Our target is eL20, a protein of the large ribosomal subunit, here from an unclassified archaeon of the Candidatus Bathyarchaeota. The sequence we use may cover just one domain.

Target sequence: MESSGSPSPRGGELSEVKLYRIKGEIRKPQLLEPMRFEKEIPATRLRDALEKIYCDLGSRHRAKRFQIKILEVEEIERGENL

The site we will look at spans helices and strands. The helical side includes Leu46, Arg47, Leu50, Glu51, Tyr54 and Arg65, while the strands contribute Lys18 and the stretch from Ile68 to Glu75.

Our binder is a nanobody of 120 residues, which starts as: QVKLQQSGGGLVQPGGSLRLSCAASESDGEIIFAGWYRQAPGNQRELVATIVFFDNTTYADSVKGRFTISRDNAKNTVYLQMNNLEPGDTAVYYCNLPGEDDSGEFYRYWGQGTQVTVSS

A model of the two together, with the target as the first chain:
């Protein structure tokens, strides 16, 4: 069985970048209160948006995945493919 | 069209237990994020518990150690096991299961709510 010869995404999927709003907290022992975050992440899949959050917070705040608590996820209706 | 079907609420005495269920019907996708929230009359909806991917869980301080969120991806169902219930746990409980089907269609449905009443 042969696909169109490319591992690239189907044409319509690349045009569907969505904006996800992800709210959460970074919880570390040295913090008096959890550090809250709310980020809007462009991605084509929810899984990818969440992985970007873990990578970004790990890099920017030296936060481990278990310290990053996701409290709310939603898709923002900003228009597809604009 | 994804539908969330909640069940398992009811009336219970203090110290009792209940298990809430939230099943996603007609979903082609897997559960990526799931949350339980509750709202008592006159209050804002508050977070109870969340689970992300396989094992990243979060609990409100007021329920930590008493409530457990879990999931069964084969059944597209999320559970909230509530032990040692207290009158302060009385509320309508809502599930939220944002996710995607195999075609990438995002869904973010709230369940209709289930009443949990803890009274002595």

Numbering runs sequentially along each chain and follows no antibody scheme. Every structure and every change in binding you will hear about is predicted, and none is measured. The starting design has no reliably modelled position on the target, and it is our best design so far until another beats it.

We begin with G104I and F106Y, both in the binder's CDR3. In this variant, predicted recognition of the target is poorer than in the starting design. Isoleucine puts a branched side chain where a flexible glycine was, and tyrosine adds a hydroxyl to the ring. Neither design docks convincingly, so there are no contacts to explain the drop.

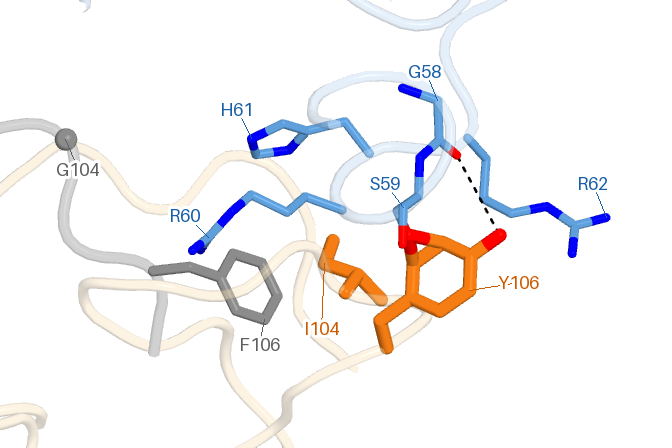
F106Y and G104I near target Ser59, Arg60 and His61, with the old binder laid onto the new pose, old side chains in gray, new ones in orange and target residues in blue. In every panel, a dashed line is a polar contact in that particular model; the text counts only contacts that most of the models share.

Next come T50M in CDR2 and G104W in CDR3. Predicted affinity after these edits is reduced. Both add hydrophobic bulk, but the nanobody still finds no settled position, and we cannot say which edit is responsible.

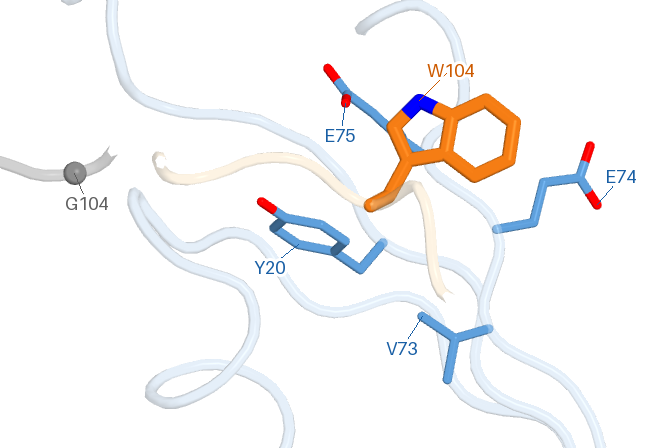
G104W near target Tyr20, Val73 and Glu74, with the old binder laid onto the new pose.

Now take F33L in CDR1 with N56G in CDR2. In the modelled complex, this is an affinity-reducing change. The binder gives up an aromatic ring and an amide that could form hydrogen bonds, although with the docking so uncertain we cannot tie either to a partner.

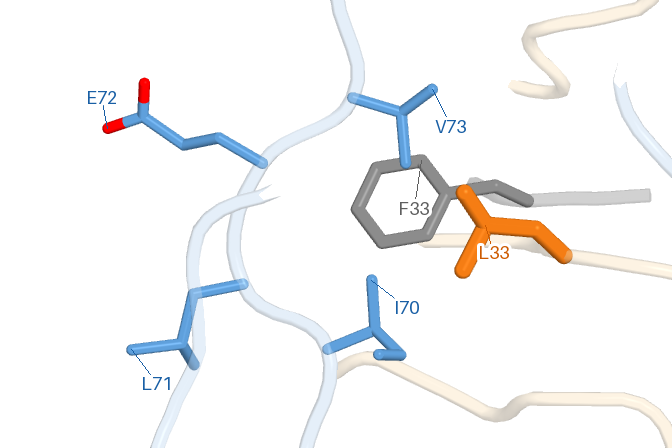
F33L with target Ile70, Leu71, Glu72 and Val73.

The next design pairs F53W in CDR2 with G99S in CDR3. As a result, predicted affinity roughly holds. A larger ring and a probably less flexible loop leave the binding position as uncertain as before, and we keep the starting design.

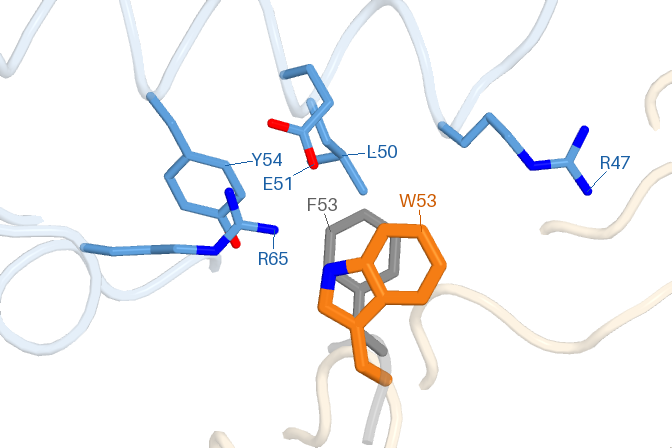
F53W with target Arg47, Leu50, Glu51 and Tyr54.

Then we have F33L again, with V52T and F53Y in CDR2. Here the edits lower predicted binding. CDR2 gains hydroxyl groups while CDR1 loses its ring, and no trustworthy complex emerges. F33L has now appeared in two losing designs, though never alone.

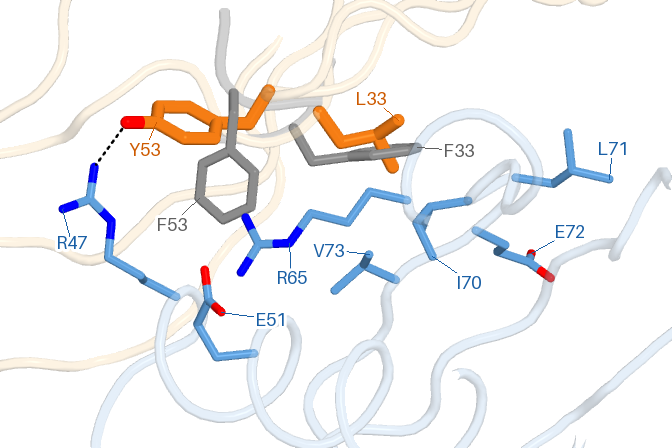
F33L and F53Y with target Arg47, Glu51, Ile70 and Val73.

We move to V52A in CDR2, with D102Y and Y107L in CDR3. In this variant, computed recognition is poorer than in the best design so far. The edits shrink a hydrophobic side chain, remove a negative charge and relocate an aromatic ring. Once more, the placement is too doubtful to tell us why that hurts.

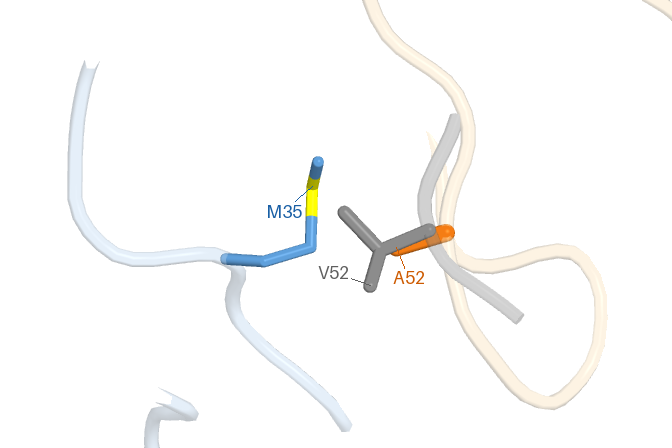
V52A near target Met35, with the old binder laid onto the new pose.

Now consider F53Y in CDR2 with F106M in CDR3. Predicted affinity after these edits is improved, and for the first time we have a credible complex. The binder's Tyr53 lies against target Arg47 and hydrogen-bonds to target Glu51, something phenylalanine's ring has no hydroxyl to do. The binder's Met106 only grazes target Glu75. The tyrosine is a tempting explanation, but it was also in a losing design, and the methionine may matter too. We carry both edits forward.

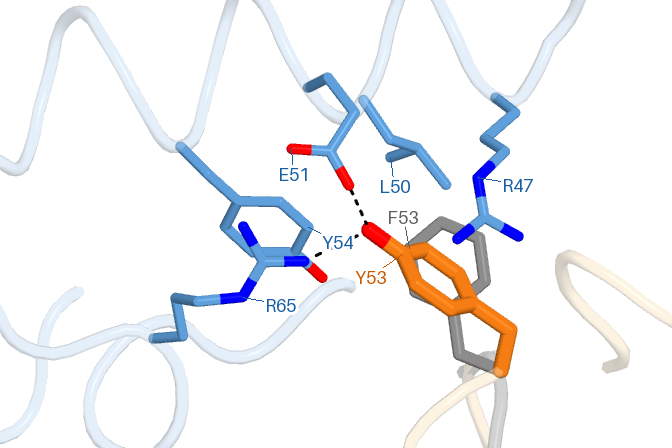
F53Y with target Arg47, Leu50, Glu51 and Tyr54.

On that background come E30D in CDR1, N56L in CDR2 and Y109W in CDR3. In the model, this is a strongly affinity-reducing change, and the docking becomes unreliable. The binder's Glu30 had a salt bridge to target Arg47, which the shorter aspartate may struggle to reach. Its Asn56 hydrogen-bonded to target Lys69 and the backbone of Ile68, and a leucine side chain cannot do that. Its Tyr109 had no lasting contact, so the other two edits are the likelier causes.

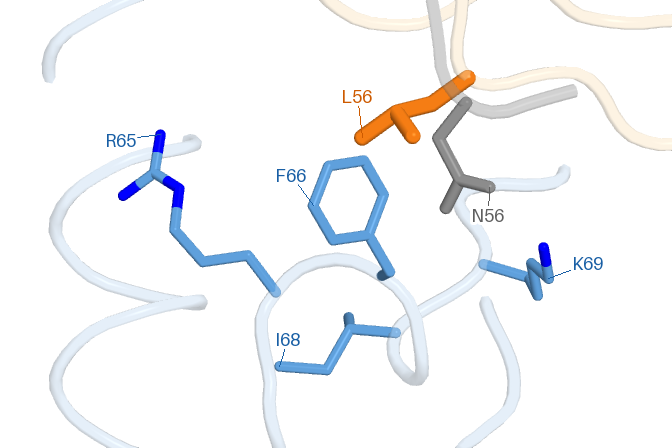
N56L near target Arg65, Ile68 and Lys69, with the variant laid onto the earlier design's pose.

Next is V52P in CDR2 with D101N in CDR3. As a result, predicted affinity decreases sharply, and the complex is no longer well defined. The binder's Val52 rested on target Ile70, while its Asp101 had no stable partner. Proline removes a backbone NH and restricts the chain, so it plausibly distorts CDR2, although the lost charge could contribute.

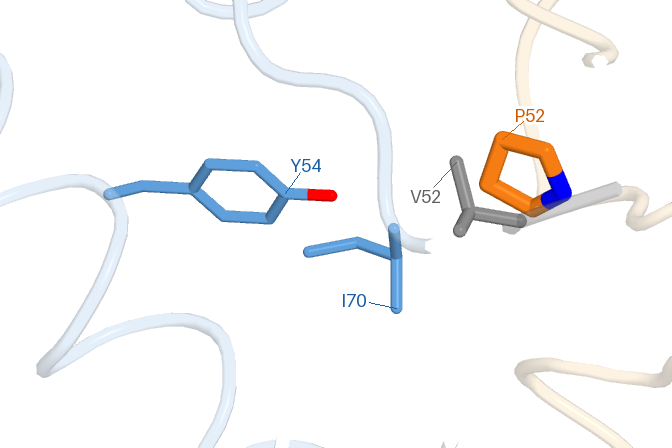
V52P near target Tyr54 and Ile70, with the variant laid onto the earlier design's pose.

Then come F33Y in CDR1 and G104S in CDR3. Here the edits lower predicted binding greatly, leaving no dependable docking. The binder's Phe33 lay along the target strand from Ile70 to Val73, a largely hydrophobic patch where an added hydroxyl may fit badly. The binder's Gly104 made no consistent contact, but its loop may need glycine's flexibility.

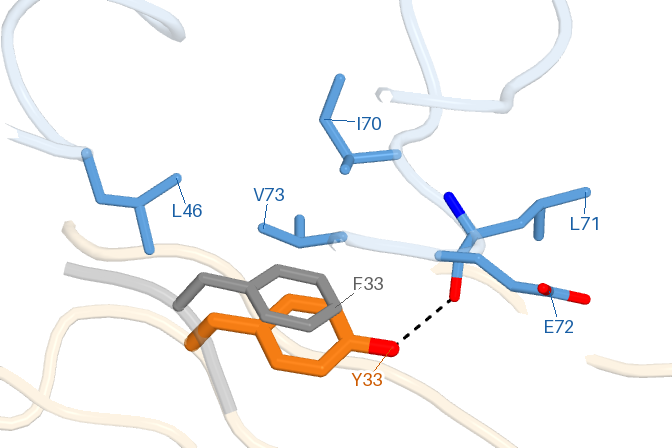
F33Y with target Leu46, Ile70, Leu71 and Val73.

Now we combine T50Q and V52Y in CDR2 with P98T in CDR3. In this variant, modelled recognition is far poorer than in the best design so far, and the placement turns uncertain. All three positions were at the interface. The binder's Thr50 hydrogen-bonded to the backbone of target Ile70 and touched Leu71, its Val52 met Ile70, and its Pro98 sat against target Leu46 and Val73. I would infer that the larger glutamine and tyrosine crowd the strand, though no edit is isolated.

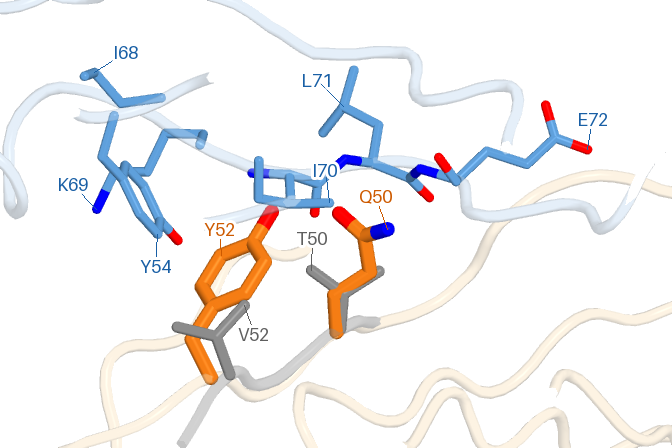
V52Y and T50Q near target Tyr54, Ile70 and Leu71, with the variant laid onto the earlier design's pose.

The next design changes neighbours in CDR2, with Y53I and F54Y. Predicted affinity after these edits is much reduced, with no convincing complex. The binder's Tyr53 had contacted target Arg47 and Glu51, and a short, branched isoleucine may not reach as far. The binder's Phe54 had nestled against target Tyr54 and Arg65, where there may be no room for a hydroxyl.

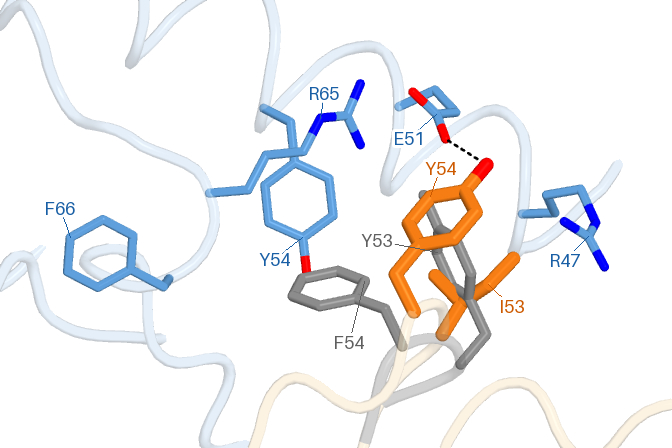
Y53I and F54Y with target Arg47, Glu51, Tyr54 and Arg65.

Take now E30V in CDR1, F54W in CDR2 and Y109F in CDR3. The model makes this a strongly affinity-reducing change and cannot place the binder reliably. Valine cannot keep the binder's Glu30 salt bridge to target Arg47, and tryptophan may be too large for the spot beside target Tyr54 and Arg65. The binder's Tyr109 was not a regular contact, which makes it the weaker suspect.

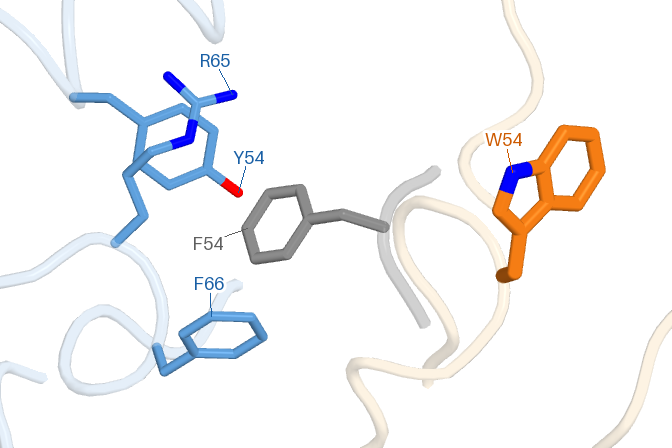
F54W near target Tyr54, Arg65 and Phe66, with the variant laid onto the earlier design's pose.

We turn to T57Q in CDR2 and D101Y in CDR3. As a result, predicted affinity decreases. Binder position 57 keeps its hydrogen bond to target Lys69, which makes sense because the bond uses the binder's backbone. Position 101 has no persistent contact before or after, so the contacts do not explain this loss.

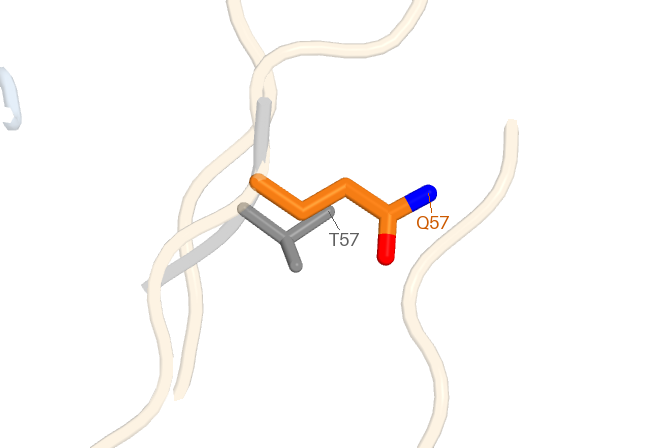
T57Q, with no target residue close enough to be drawn.

Next come V52T in CDR2, with P98V and E105D in CDR3. Here the edits raise predicted binding. Threonine is shaped much like valine, so the binder's Thr52 keeps the contact with target Ile70 while adding a hydrogen bond to target Tyr54. The binder's Val98 retains target Val73 but gives up Leu46. Its Asp105 forms a salt bridge with target Lys18, where the glutamate had no regular partner.

The rest of the interface shifts too. In CDR3, Glu100 pairs with target Arg47, Met106 settles against target Glu74, and Arg108 hydrogen-bonds to the backbone of target Val73. Meanwhile the binder's Tyr37 and Thr50 lose hold of target Leu71, and its Tyr53 loses the bond to target Glu51. A better-seated CDR3 may outweigh those losses, and all three edits go forward together.

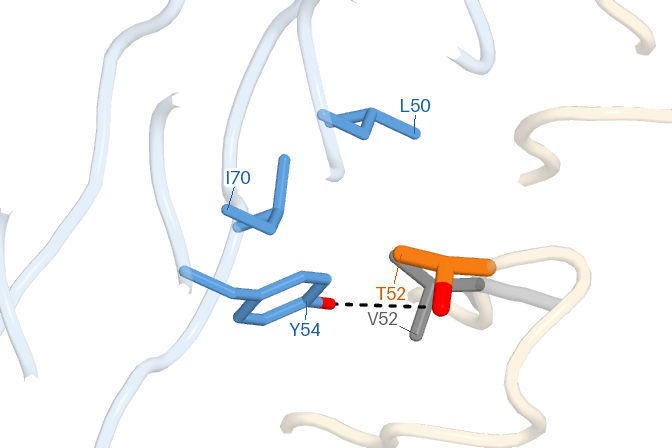
V52T with target Leu50, Tyr54 and Ile70.

From there we try F33Y in CDR1, with T52D and N56R in CDR2. In this variant, predicted recognition is far poorer than in the best design so far, and we lose any clear docking. Aspartate brings a charge to where the binder's Thr52 met hydrophobic target Ile70. Arginine replaces the compact Asn56, which touched target Tyr54 and hydrogen-bonded to the backbone of Arg65 and Ile68. Tyrosine again replaces the phenylalanine lying on target Ile70, Leu71 and Val73. Any of these could be costly.

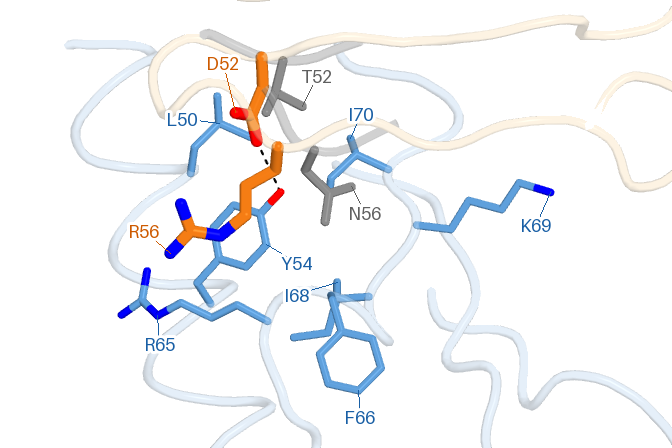
N56R and T52D with target Tyr54, Arg65, Ile68 and Ile70.

Now we make Y53M and T58S, both in CDR2. Computed affinity after these edits is improved. The binder's Met53 lies against target Arg47 as the tyrosine did, and the hydroxyl's bond to target Glu51 had already gone. The binder's Ser58 keeps target Lys69 but lets go of Leu71, while its Phe54 gains contact with target Leu50. Perhaps slimmer side chains let the loop settle against the helix. Both edits are kept.

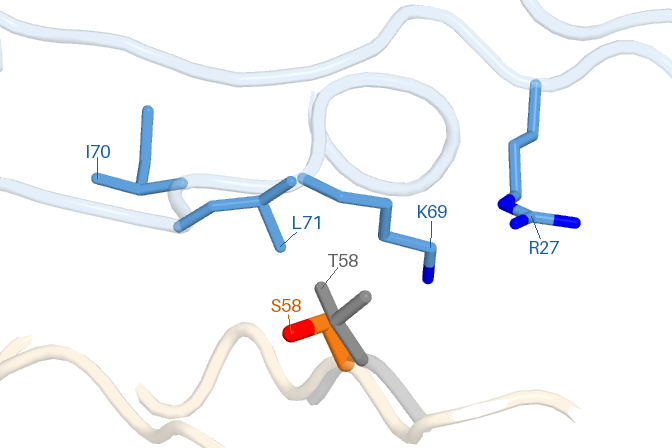
T58S with target Arg27, Lys69, Ile70 and Leu71.

At the same positions, we then have M53F and S58T. In the modelled complex, this is an affinity-reducing change. The binder's Phe53 touches target Leu50 as well as Arg47, and its Thr58 regains target Leu71. But the binder's Phe54 loses Leu50, and its framework Asp61 loses a salt bridge to target Arg27. It seems that extra contact at the edited positions can come at the expense of others.

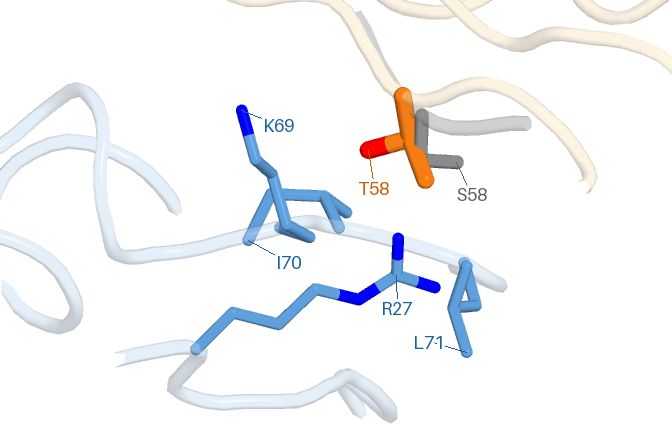
S58T with target Arg27, Lys69, Ile70 and Leu71.

We go back to CDR3 for D102Y and D105T. As a result, predicted affinity holds about level. Binder position 102 makes no sustained contact either way. The binder's Thr105 gives up the salt bridge to target Lys18 and only brushes that lysine and Glu13. This suggests the bridge is dispensable, unless the tyrosine somehow compensates. The best design so far stands.

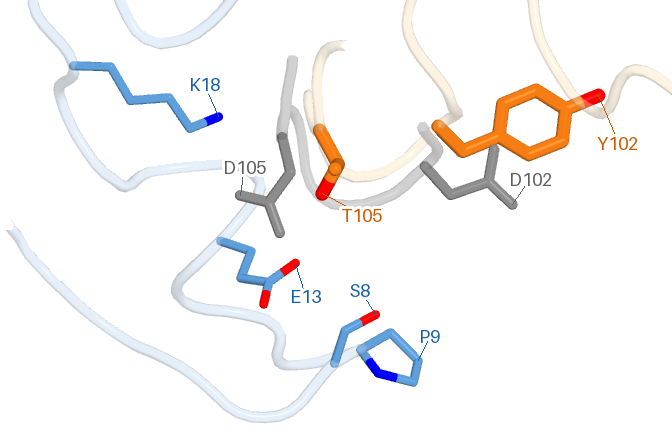
D102Y and D105T with target Ser8, Pro9, Glu13 and Lys18.

The overall best, then, is the design that introduced Y53M and T58S. Relative to the start, it carries V52T, F53M, T58S, P98V, E105D and F106M. It is predicted to bind far better than the starting design, though its modelled interface is only moderately certain.

Final sequence: QVKLQQSGGGLVQPGGSLRLSCAASESDGEIIFAGWYRQAPGNQRELVATITMFDNTSYADSVKGRFTISRDNAKNTVYLQMNNLEPGDTAVYYCNLVGEDDSGDMYRYWGQGTQVTVSS

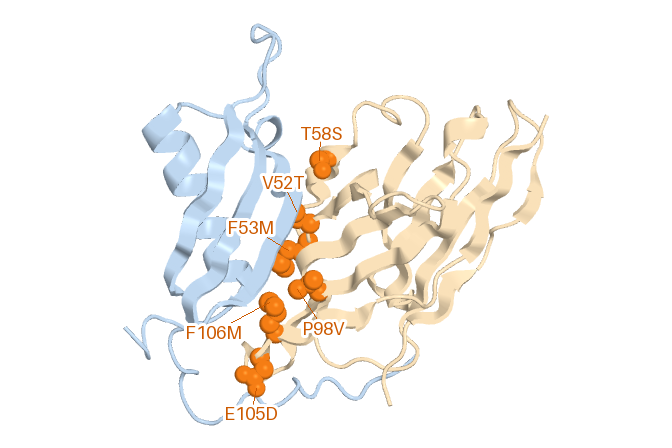
The whole final complex, with the target in pale blue, the binder in pale orange and the side chains that differ from the start as orange spheres.

So what does this target want? Remember that the edits always came in groups, so each preference is an inference. Along the target strand from Lys69 to Val73, the predictions favor a hydrophobic cover from the binder's Phe33, supported by Leu47 and Val98. They favor compact residues in CDR2, with Thr50 bonding to the target backbone, Thr52 against Ile70, and Thr57 and Ser58 at Lys69.

On the helical side, they favor a flexible methionine at binder position 53 and phenylalanine at 54, against target Arg47 and against Leu50, Glu51 and Tyr54 respectively. Asparagine at 56 supplies hydrogen bonds to target Tyr54 and the backbone of Arg65. The binder's Glu30 and Glu100 answer the charge of target Arg47, and its Met106 reaches target Leu46, Glu74 and Glu75. Its Asp61 pairs with target Arg27, while the pairing of Asp105 with target Lys18 looks optional.

The predictions argue against replacing the binder's Glu30, Phe33 or Asn56, against larger rings at 54, and against proline, bulk or charge at 52. They favor side chains that fit closely and leave their neighbours' contacts in place.